# Antibody Fv designs against a putative 60S ribosomal protein L14 from Mesangiospermae

Target: MSFQRYVEIGRVALINYGKEYGRLVVIVDVIDQNQALVDAPDIVRGQINFKRLSLTYIKIDIPKIPKKSKLIVAMDAADVKE

Starting Fv, numbered sequentially along each chain: VH: DVQLQESGPGLVKPSQSLSLTCSVTGYSISGGFQWNWIRQFPGNKLEWMGYIILKRMKNYNPSLKNRVSITRDTSKNQFFLKLNSVTAEDTARYYCTRLDGGSNYWGQGTLVTVSA VL: DIVMTQSQKFMSTSVGDRVSITCKASQNIDENLAWYQQKPGQSPKLLIYSASTRHTGVPDRFTGSGSGTDFTLTINNMKSEDLADYFCQQPYIYPLTFGAGTKLELK

Modelled complex:
Amino acid sequence: MSFQRYVEIGRVALINYGKEYGRLVVIVDVIDQNQALVDAPDIVRGQINFKRLSLTYIKIDIPKIPKKSKLIVAMDAADVKE
Amino acid sequence: DVQLQESGPGLVKPSQSLSLTCSVTGYSISGGFQWNWIRQFPGNKLEWMGYIILKRMKNYNPSLKNRVSITRDTSKNQFFLKLNSVTAEDTARYYCTRLDGGSNYWGQGTLVTVSA
Amino acid sequence: DIVMTQSQKFMSTSVGDRVSITCKASQNIDENLAWYQQKPGQSPKLLIYSASTRHTGVPDRFTGSGSGTDFTLTINNMKSEDLADYFCQQPYIYPLTFGAGTKLELK
Repeated sequence: MSFQRYVEIGRVALINYGKEYGRLVVIVDVIDQNQALVDAPDIVRGQINFKRLSLTYIKIDIPKIPKKSKLIVAMDAADVKE
Repeated sequence: DVQLQESGPGLVKPSQSLSLTCSVTGYSISGGFQWNWIRQFPGNKLEWMGYIILKRMKNYNPSLKNRVSITRDTSKNQFFLKLNSVTAEDTARYYCTRLDGGSNYWGQGTLVTVSA
Repeated sequence: DIVMTQSQKFMSTSVGDRVSITCKASQNIDENLAWYQQKPGQSPKLLIYSASTRHTGVPDRFTGSGSGTDFTLTINNMKSEDLADYFCQQPYIYPLTFGAGTKLELK
């Protein structure tokens, strides 16, 4: 049984491969079985394969494909809640 | 150009707490990267202790059994390590780091000795 | 936890040699492996990330290979400045873990 960490809208993840390794991103859309759309305050929203993401226990409450400003507010709110 | 520097007491008595500061220049710690503490024991073994990202998003090595706390102060561009209830086994060189594939930054490390 | 094993703690070598350092992960980590170099009195320095990609400024005599569980760092045409400790590290699953290191020494 899988616990707590699904690929889903609002899931906070870390890029685990390549030049952007270690950067925090949020899944803002699930594109298909292998790819997600990710975004963060300091990056250009982009597509990434799920295997390049290490999922965290953190999920934030956002709509699908939110505006950058709404994403930033939601991330700040989740950061305070910890 | 990003630089990290550790500071703090080099000697700590057993059962007390170890407290270290990492001062960061050249990049805001409020950015979307993990800010880590890693220690290196005598004999060169490296152990990841944990990271902080943003204000409250943290992850700690379970091996430290809740003895570790990592915090930050964005107004000073600093992040901190606190390790409680230290013993001689916590004697190590402590590094603060940003580990990423395109850029990888380590402080010079600071030796902390736990001795009566 | 993913255990990273470097089976050789020491390796004796000579300038000009080809040297291969191995690292084994306790479970599949795909290509999620980094290699670090550490010289005495210095902090670790990233050499290779993503198993085979050289970090900026790393000479091309350093090559990384492998995937899954078995990885190799190869130094072609060994130079005296390459005498150091070498660590593998997996950045894939937390806690992040390192190999115990391999020290290159002159014969």

All structures and binding outcomes described here were predicted by computation, and none was measured.

## CDR-H2, CDR-H3 and the adjoining light chain

The first candidate, heavy-chain Arg56→Tyr with light-chain Tyr49→Trp/Ser50→Arg, was predicted to bind worse than the starting design. Arg56 had lain against target Asp79, Val80 and Glu82, with hydrogen bonds to Asp79 and the Val80 backbone. Tyr49 and Ser50 had covered target Gly18 and Tyr17, and Ser50 had bonded to the Gly18 backbone. The candidate could not be placed reliably on the target. Lost positive charge near an acidic patch, or added bulk beside a close-fitting loop, may have contributed.

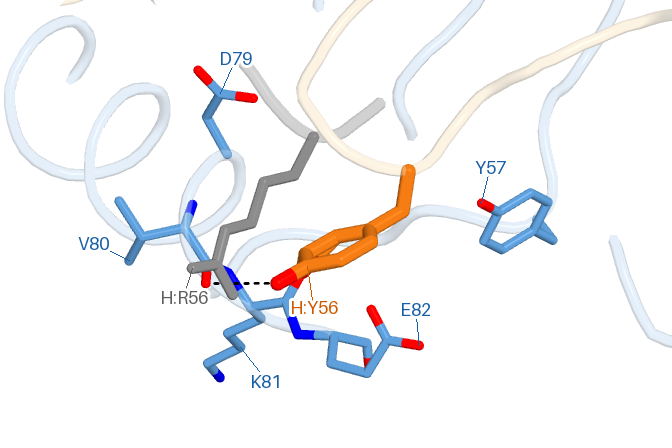
Heavy-chain Arg56→Tyr near target Tyr57 and Asp79 to Glu82, with the old side chain gray, the new one orange and the target blue. Throughout, dashed lines are the polar contacts of just the one model drawn; the discussion ignores those that don't recur across predictions.

Heavy-chain Gly102→Asp also weakened the modelled interaction. Gly102 had formed a main-chain hydrogen bond with target Lys19, and without the glycine no dependable binding mode emerged. Although aspartate can pair with lysine, this close backbone approach probably needed glycine's small size or flexibility more than a complementary charge.

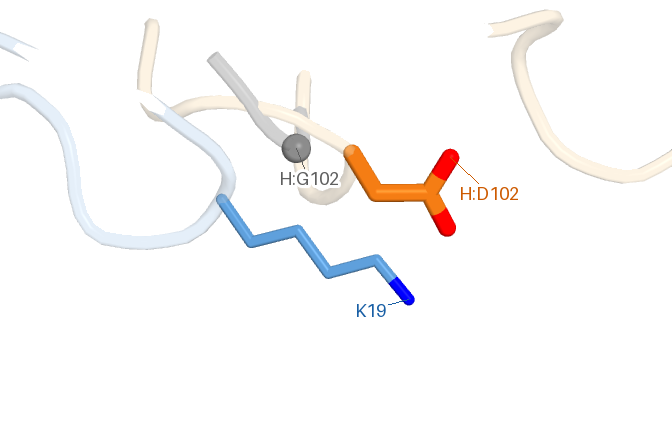
Heavy-chain Gly102→Asp beside target Lys19.

Heavy-chain Gly101→Asp/Gly102→Leu underperformed in silico as well. Gly101 had only brushed target Gly18, Lys19 and Tyr21, while Gly102 supplied the bond to Lys19. The position of the altered antibody was uncertain. Both a charged and a hydrophobic replacement at 102 had now accompanied a decline, consistent with little room for a side chain, and the starting design was retained.

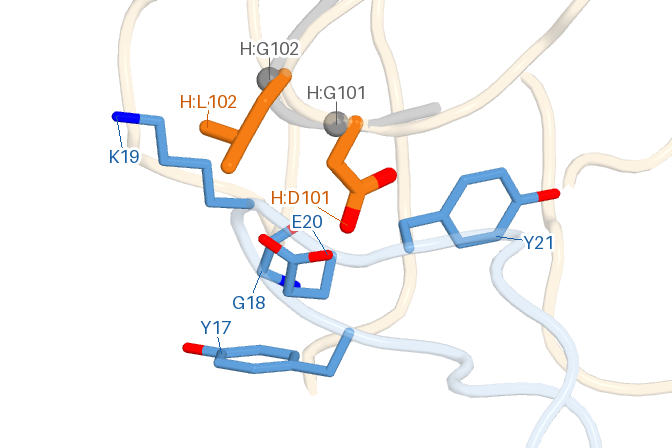
Heavy-chain Gly101→Asp/Gly102→Leu laid onto the earlier design's pose, with target Tyr17 to Tyr21.

## CDR-H1 and the target surface around Tyr21

With heavy-chain Phe33→Tyr/Gln34→Met/Asp100→Ser, the modelled interaction became much stronger. Tyr33 kept the phenylalanine's contact with target Arg23 and added hydrogen bonds to Glu20 and Arg23. Gln34 had touched target Leu14 and bonded to the Gly22 backbone; Met34 lay across Leu14, Tyr21 and Gly22 and bonded to Gly22 through its own main chain. Ser100 formed hydrogen bonds to the backbone of target Lys19 and Tyr21, which Asp100 had only grazed.

The antibody also shifted. Heavy-chain Leu54, Met57 and Gly101 gained contacts with target Leu24, Thr56 and Gly18, respectively, while Arg56 lost its hold on Asp79 and its bond to Val80. A better fit to a partly hydrophobic surface with exposed backbone was a plausible explanation, but no single change could be credited. This became the best design so far.

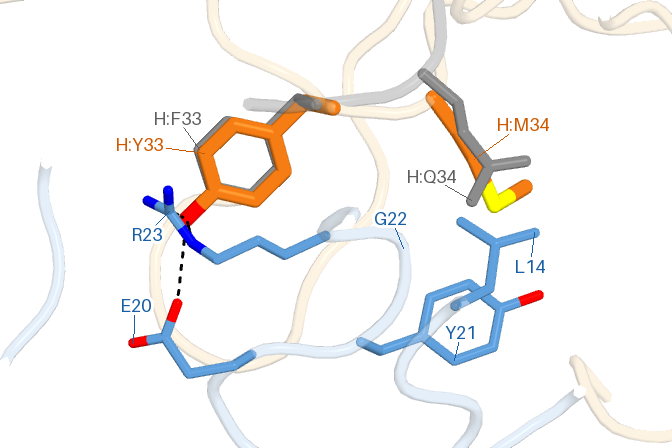
Heavy-chain Phe33→Tyr/Gln34→Met with target Leu14 and Glu20 to Arg23.

Heavy-chain Met34→Ser/Ser100→Val with light-chain Pro91→Trp was predicted to bind far worse than that design. The changes removed the methionine covering target Leu14, Tyr21 and Gly22, the hydroxyl at 100, and a proline that had rested against target Tyr21 and bonded to it through the backbone. No reliable complex was obtained. All three positions bordered Tyr21, so the fit around that residue may have been disrupted.

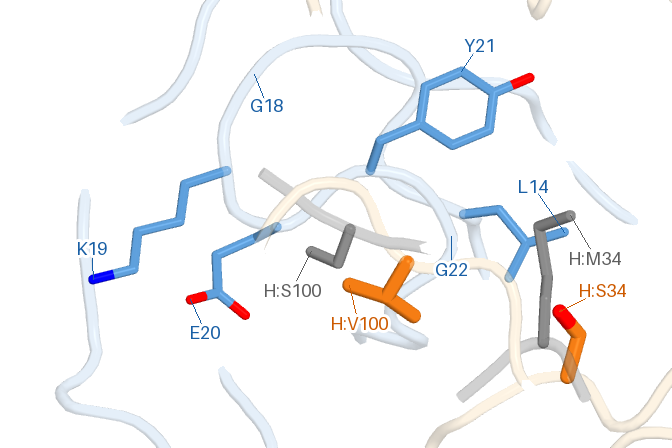
Heavy-chain Ser100→Val/Met34→Ser with target Leu14 and Gly18 to Gly22.

## The hydrophobic patch and its margins

Heavy-chain Met57→Leu outperformed the best design so far in silico and was carried forward. Methionine had contacted target Leu24, Thr56 and Ile58, whereas leucine sat against Thr56, Tyr57 and Ile58. The branched, less flexible side chain may have fitted this patch more snugly. The gain came despite loss of the hydrogen bond between heavy-chain Tyr33 and target Glu20, suggesting that this bond was dispensable.

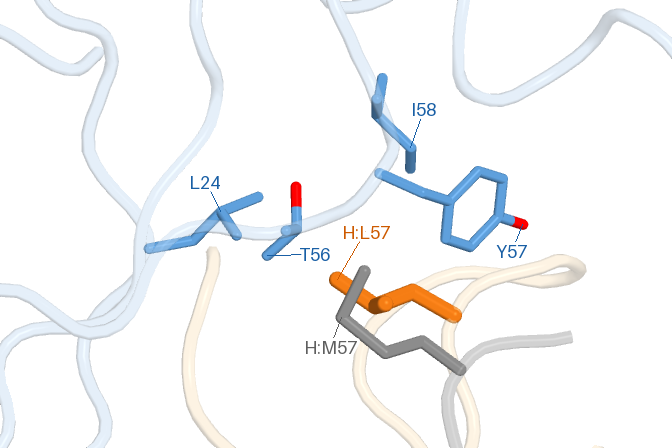
Heavy-chain Met57→Leu among target Leu24, Thr56, Tyr57 and Ile58.

Predicted binding worsened with heavy-chain Gly31→Leu/Ile53→Leu and light-chain Asn32→Phe. Leu31 reached target Pro41 and Asp42, where glycine had made only slight contact, and Leu53 kept the isoleucine's partners, target Leu14 and Leu24. Phe32 settled against target Asn16 and Tyr17, which asparagine had merely skimmed. Further contacts appeared elsewhere, so the contacts did not explain the decline.

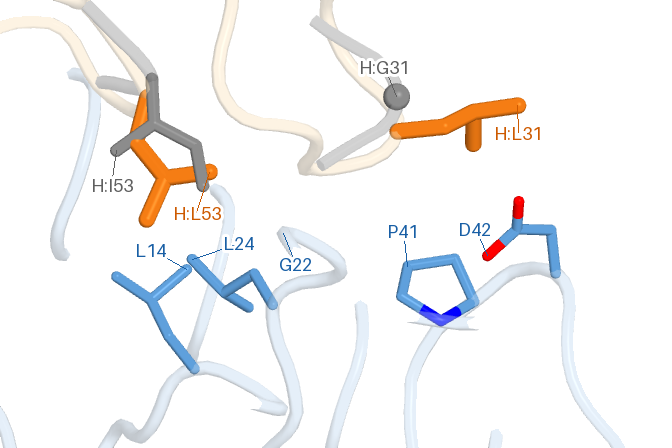
Heavy-chain Ile53→Leu/Gly31→Leu with target Leu14, Gly22, Leu24, Pro41 and Asp42.

Heavy-chain Leu99→Ile left the modelled interaction essentially unchanged and was not kept. Both isomers made only glancing contact with target Tyr21, so the different branching probably had little to act on.

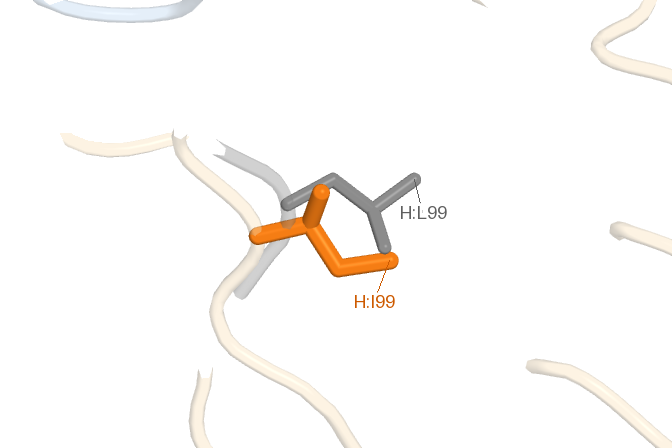
Heavy-chain Leu99→Ile, with no target residue close enough to be drawn.

Heavy-chain Leu57→Pro with light-chain Tyr49→Ile made the modelled interaction much weaker. Pro57 had no stable contact in place of the leucine's with target Thr56, Tyr57 and Ile58, and neighboring heavy-chain Arg56 lost its backbone hydrogen bond to Tyr57. Ile49 still covered target Gly18 and Lys19, and new contacts elsewhere did not compensate. Proline, which restricts the backbone and has little reach, was the likelier cause, although it was not tested alone.

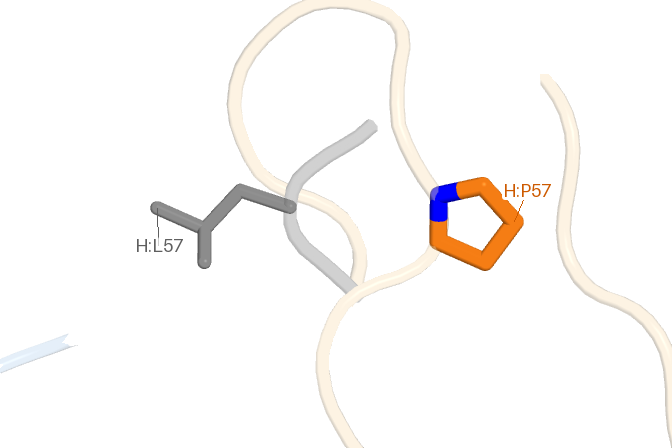
Heavy-chain Leu57→Pro, with the old binder laid onto the new pose and no target residue close enough to be drawn.

## Backbone contacts in CDR-H3 and CDR-H1

Heavy-chain Ser100→Gly was predicted to bind about as well as the best design so far, and serine stayed. The hydrogen bonds to the backbone of target Lys19 and Tyr21 disappeared, leaving a faint contact with Tyr21. Meanwhile, heavy-chain Tyr33 regained its bond to target Glu20 and Arg56 formed a salt bridge with target Glu82. These gains may have offset the loss, or small size at 100 may have mattered more than the hydroxyl.

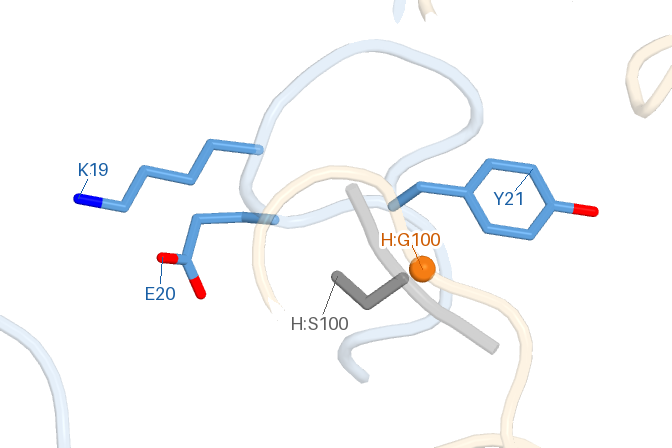
Heavy-chain Ser100→Gly beside target Lys19, Glu20 and Tyr21.

Heavy-chain Gly32→Tyr likewise made no appreciable difference in silico and was not adopted. The main-chain hydrogen bond to target Leu24 persisted, and the ring added contacts with Leu24, Pro41, Asp42 and Met75. This position evidently had room for a large side chain, but covering more surface brought no predicted benefit.

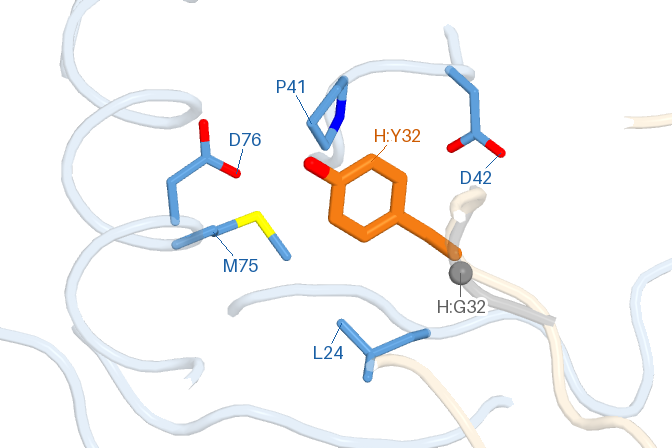
Heavy-chain Gly32→Tyr with target Leu24, Pro41, Asp42, Met75 and Asp76.

Heavy-chain Ile53→Gln/Ser100→His/Gly101→Ala underperformed by a wide margin in silico. Ile53 had rested on target Leu14 and Leu24, while Ser100 and Gly101 had lain along the target loop around Lys19 and Tyr21. The candidate found no well-defined position on the target. A polar amide facing the leucines and extra bulk against the loop were both plausible causes.

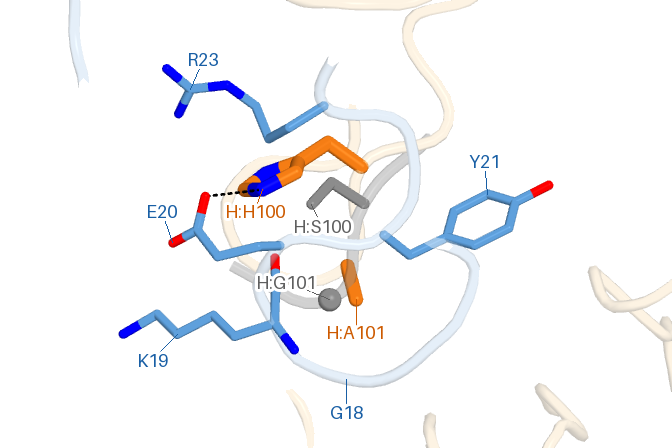
Heavy-chain Ser100→His/Gly101→Ala with target Gly18 to Tyr21 and Arg23.

## CDR-H2 and the edges of the interface

The modelled interaction weakened with heavy-chain Arg56→Ile and light-chain Tyr49→Asn. Ile56 preserved the backbone hydrogen bond to target Tyr57 and added contact with Ile58. Asn49, however, hardly reached target Gly18, whereas tyrosine had covered both Gly18 and Lys19. The lost covering may have been responsible, as may the removal of a positive charge near the target's acidic end.

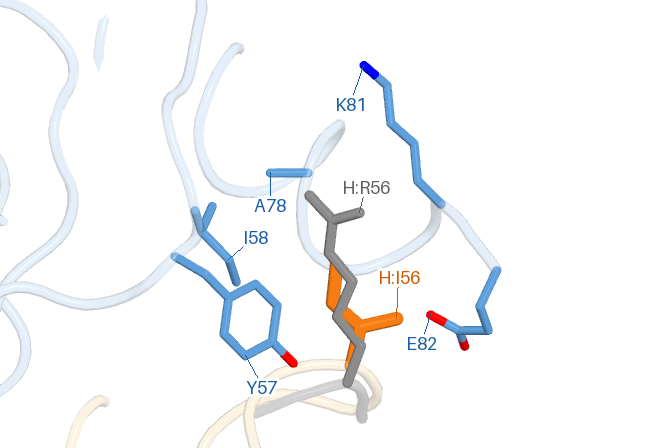
Heavy-chain Arg56→Ile with target Tyr57, Ile58, Ala78, Lys81 and Glu82.

Heavy-chain Leu54→Thr with light-chain Pro91→Arg was predicted to bind better and became the best design so far. Leu54 had touched target Leu24, whereas the smaller threonine met Val80. Arg91 stayed against target Tyr21 but lacked the proline's backbone hydrogen bond. Heavy-chain Arg56 and Leu57 gained contacts with target Ile58 and Leu24, respectively, and light-chain Glu31 with target Tyr17. CDR-H2 may have seated more closely, and arginine can interact favorably with an aromatic ring, but the two contributions were not separated.

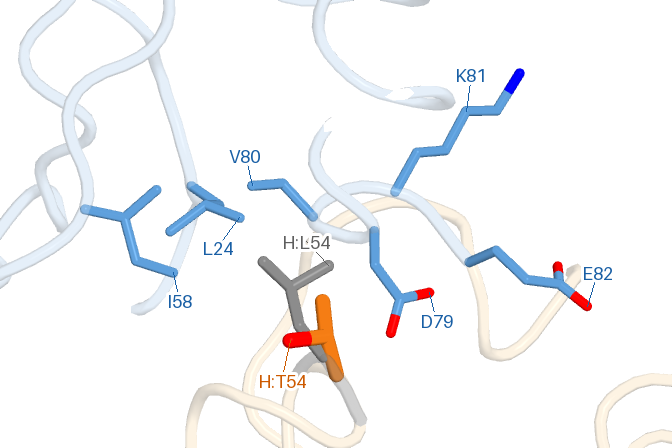
Heavy-chain Leu54→Thr with target Leu24, Ile58 and Asp79 to Glu82.

Predicted binding held level with heavy-chain Ser30→Thr, which was not retained. Either residue only grazed target Lys81, so the added methyl group probably had little to engage. Light-chain Asn32 lost contact with target Tyr17 at no evident cost.

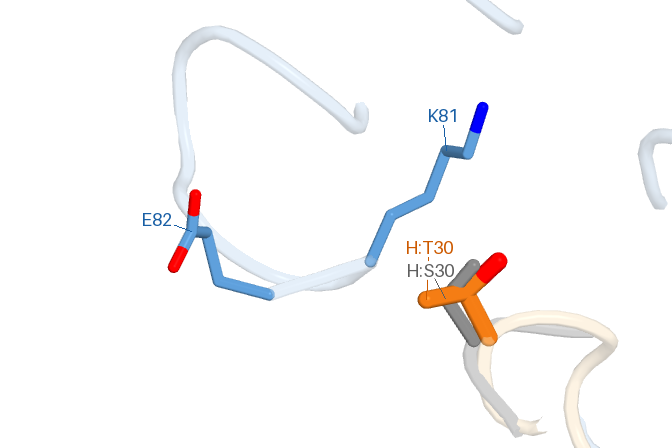
Heavy-chain Ser30→Thr near target Lys81 and Glu82.

Heavy-chain Thr54→Pro underperformed in silico. Proline gave up the contact with target Val80 and only brushed Leu24, Asp79 and Glu82. Heavy-chain Arg56 lost its backbone bond to target Tyr57, and Leu57 parted from target Leu24. New contacts, including a salt bridge between heavy-chain Arg72 and target Glu82, were not enough to compensate. The rigid ring had probably reshaped CDR-H2.

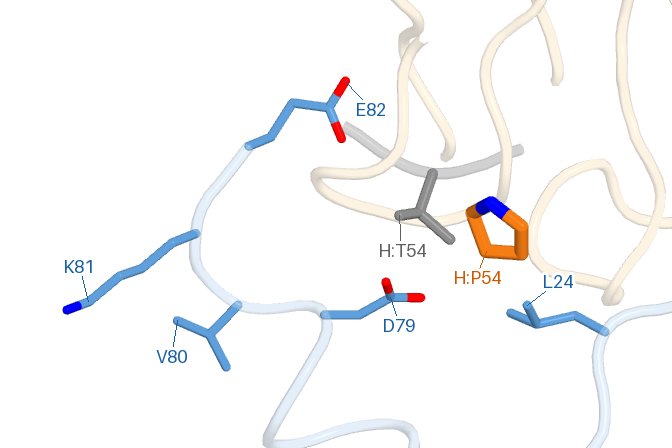
Heavy-chain Thr54→Pro with target Leu24 and Asp79 to Glu82.

Heavy-chain Ile53→Thr with light-chain Tyr49→Arg was predicted to bind far worse. Ile53 had spanned target Leu14 and Leu24, and Tyr49 had lain over target Gly18 and Lys19; the altered complex could not be modelled with confidence. Threonine offered less hydrophobic surface, and arginine brought positive charge near Lys19, so either could have contributed.

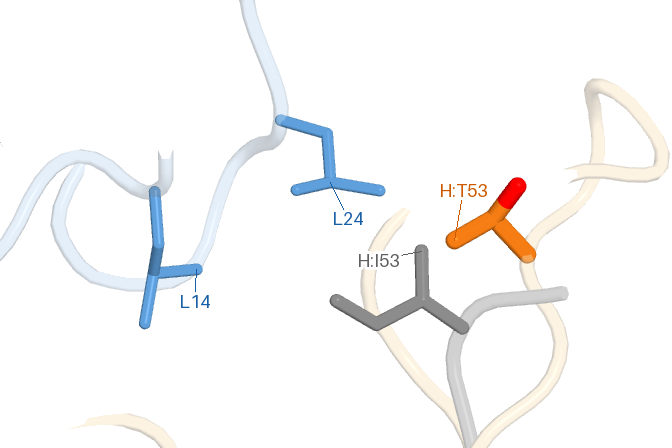
Heavy-chain Ile53→Thr facing target Leu14 and Leu24.

## The resulting interface

The best design overall carried heavy-chain Phe33→Tyr/Gln34→Met/Leu54→Thr/Met57→Leu/Asp100→Ser and light-chain Pro91→Arg. It was predicted to bind far better than the starting design, although confidence in its modelled interface was only moderate.

Final Fv: VH: DVQLQESGPGLVKPSQSLSLTCSVTGYSISGGYMWNWIRQFPGNKLEWMGYIITKRLKNYNPSLKNRVSITRDTSKNQFFLKLNSVTAEDTARYYCTRLSGGSNYWGQGTLVTVSA VL: DIVMTQSQKFMSTSVGDRVSITCKASQNIDENLAWYQQKPGQSPKLLIYSASTRHTGVPDRFTGSGSGTDFTLTINNMKSEDLADYFCQQRYIYPLTFGAGTKLELK

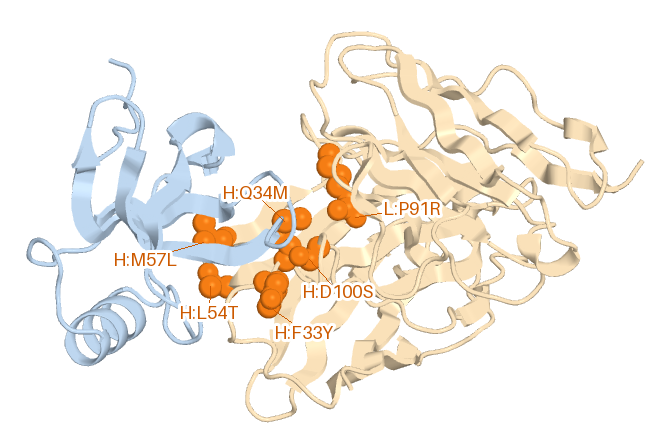
The whole final complex, with the target pale blue, the binder pale orange and side chains that differ from the start as orange spheres.

## What the predictions favor

The predictions favored hydrophobic side chains over target Leu14, Leu24 and Thr56 to Ile58, supplied by heavy-chain Met34, Ile53 and Leu57. Of these, only leucine at 57 was shown to help on its own. Alongside them, heavy-chain Tyr33 engaged target Arg23, and the main chain at 32 and 34 paired with target Leu24 and Gly22.

The target loop from Tyr17 to Tyr21 appeared to need small residues opposite it: serine or glycine at heavy-chain 100, and glycines at 101 and 102, with the direct evidence for glycine coming from 102. Light-chain Tyr49, Ser50 and Arg91 flanked this loop. Every candidate that replaced Tyr49 was predicted to bind worse, though each carried other changes. At the target's acidic end, the favored arrangement placed heavy-chain Thr54 against Val80 and Lys55 in a salt bridge with Asp79, with Arg56 retained nearby.

The predictions argued against proline at heavy-chain 54 and probably 57, and against bulk at the tip of CDR-H3. Polar replacements for heavy-chain Ile53 also looked unfavorable, though they were tested only in combination. Larger side chains at the margins added contacts without improving predicted binding.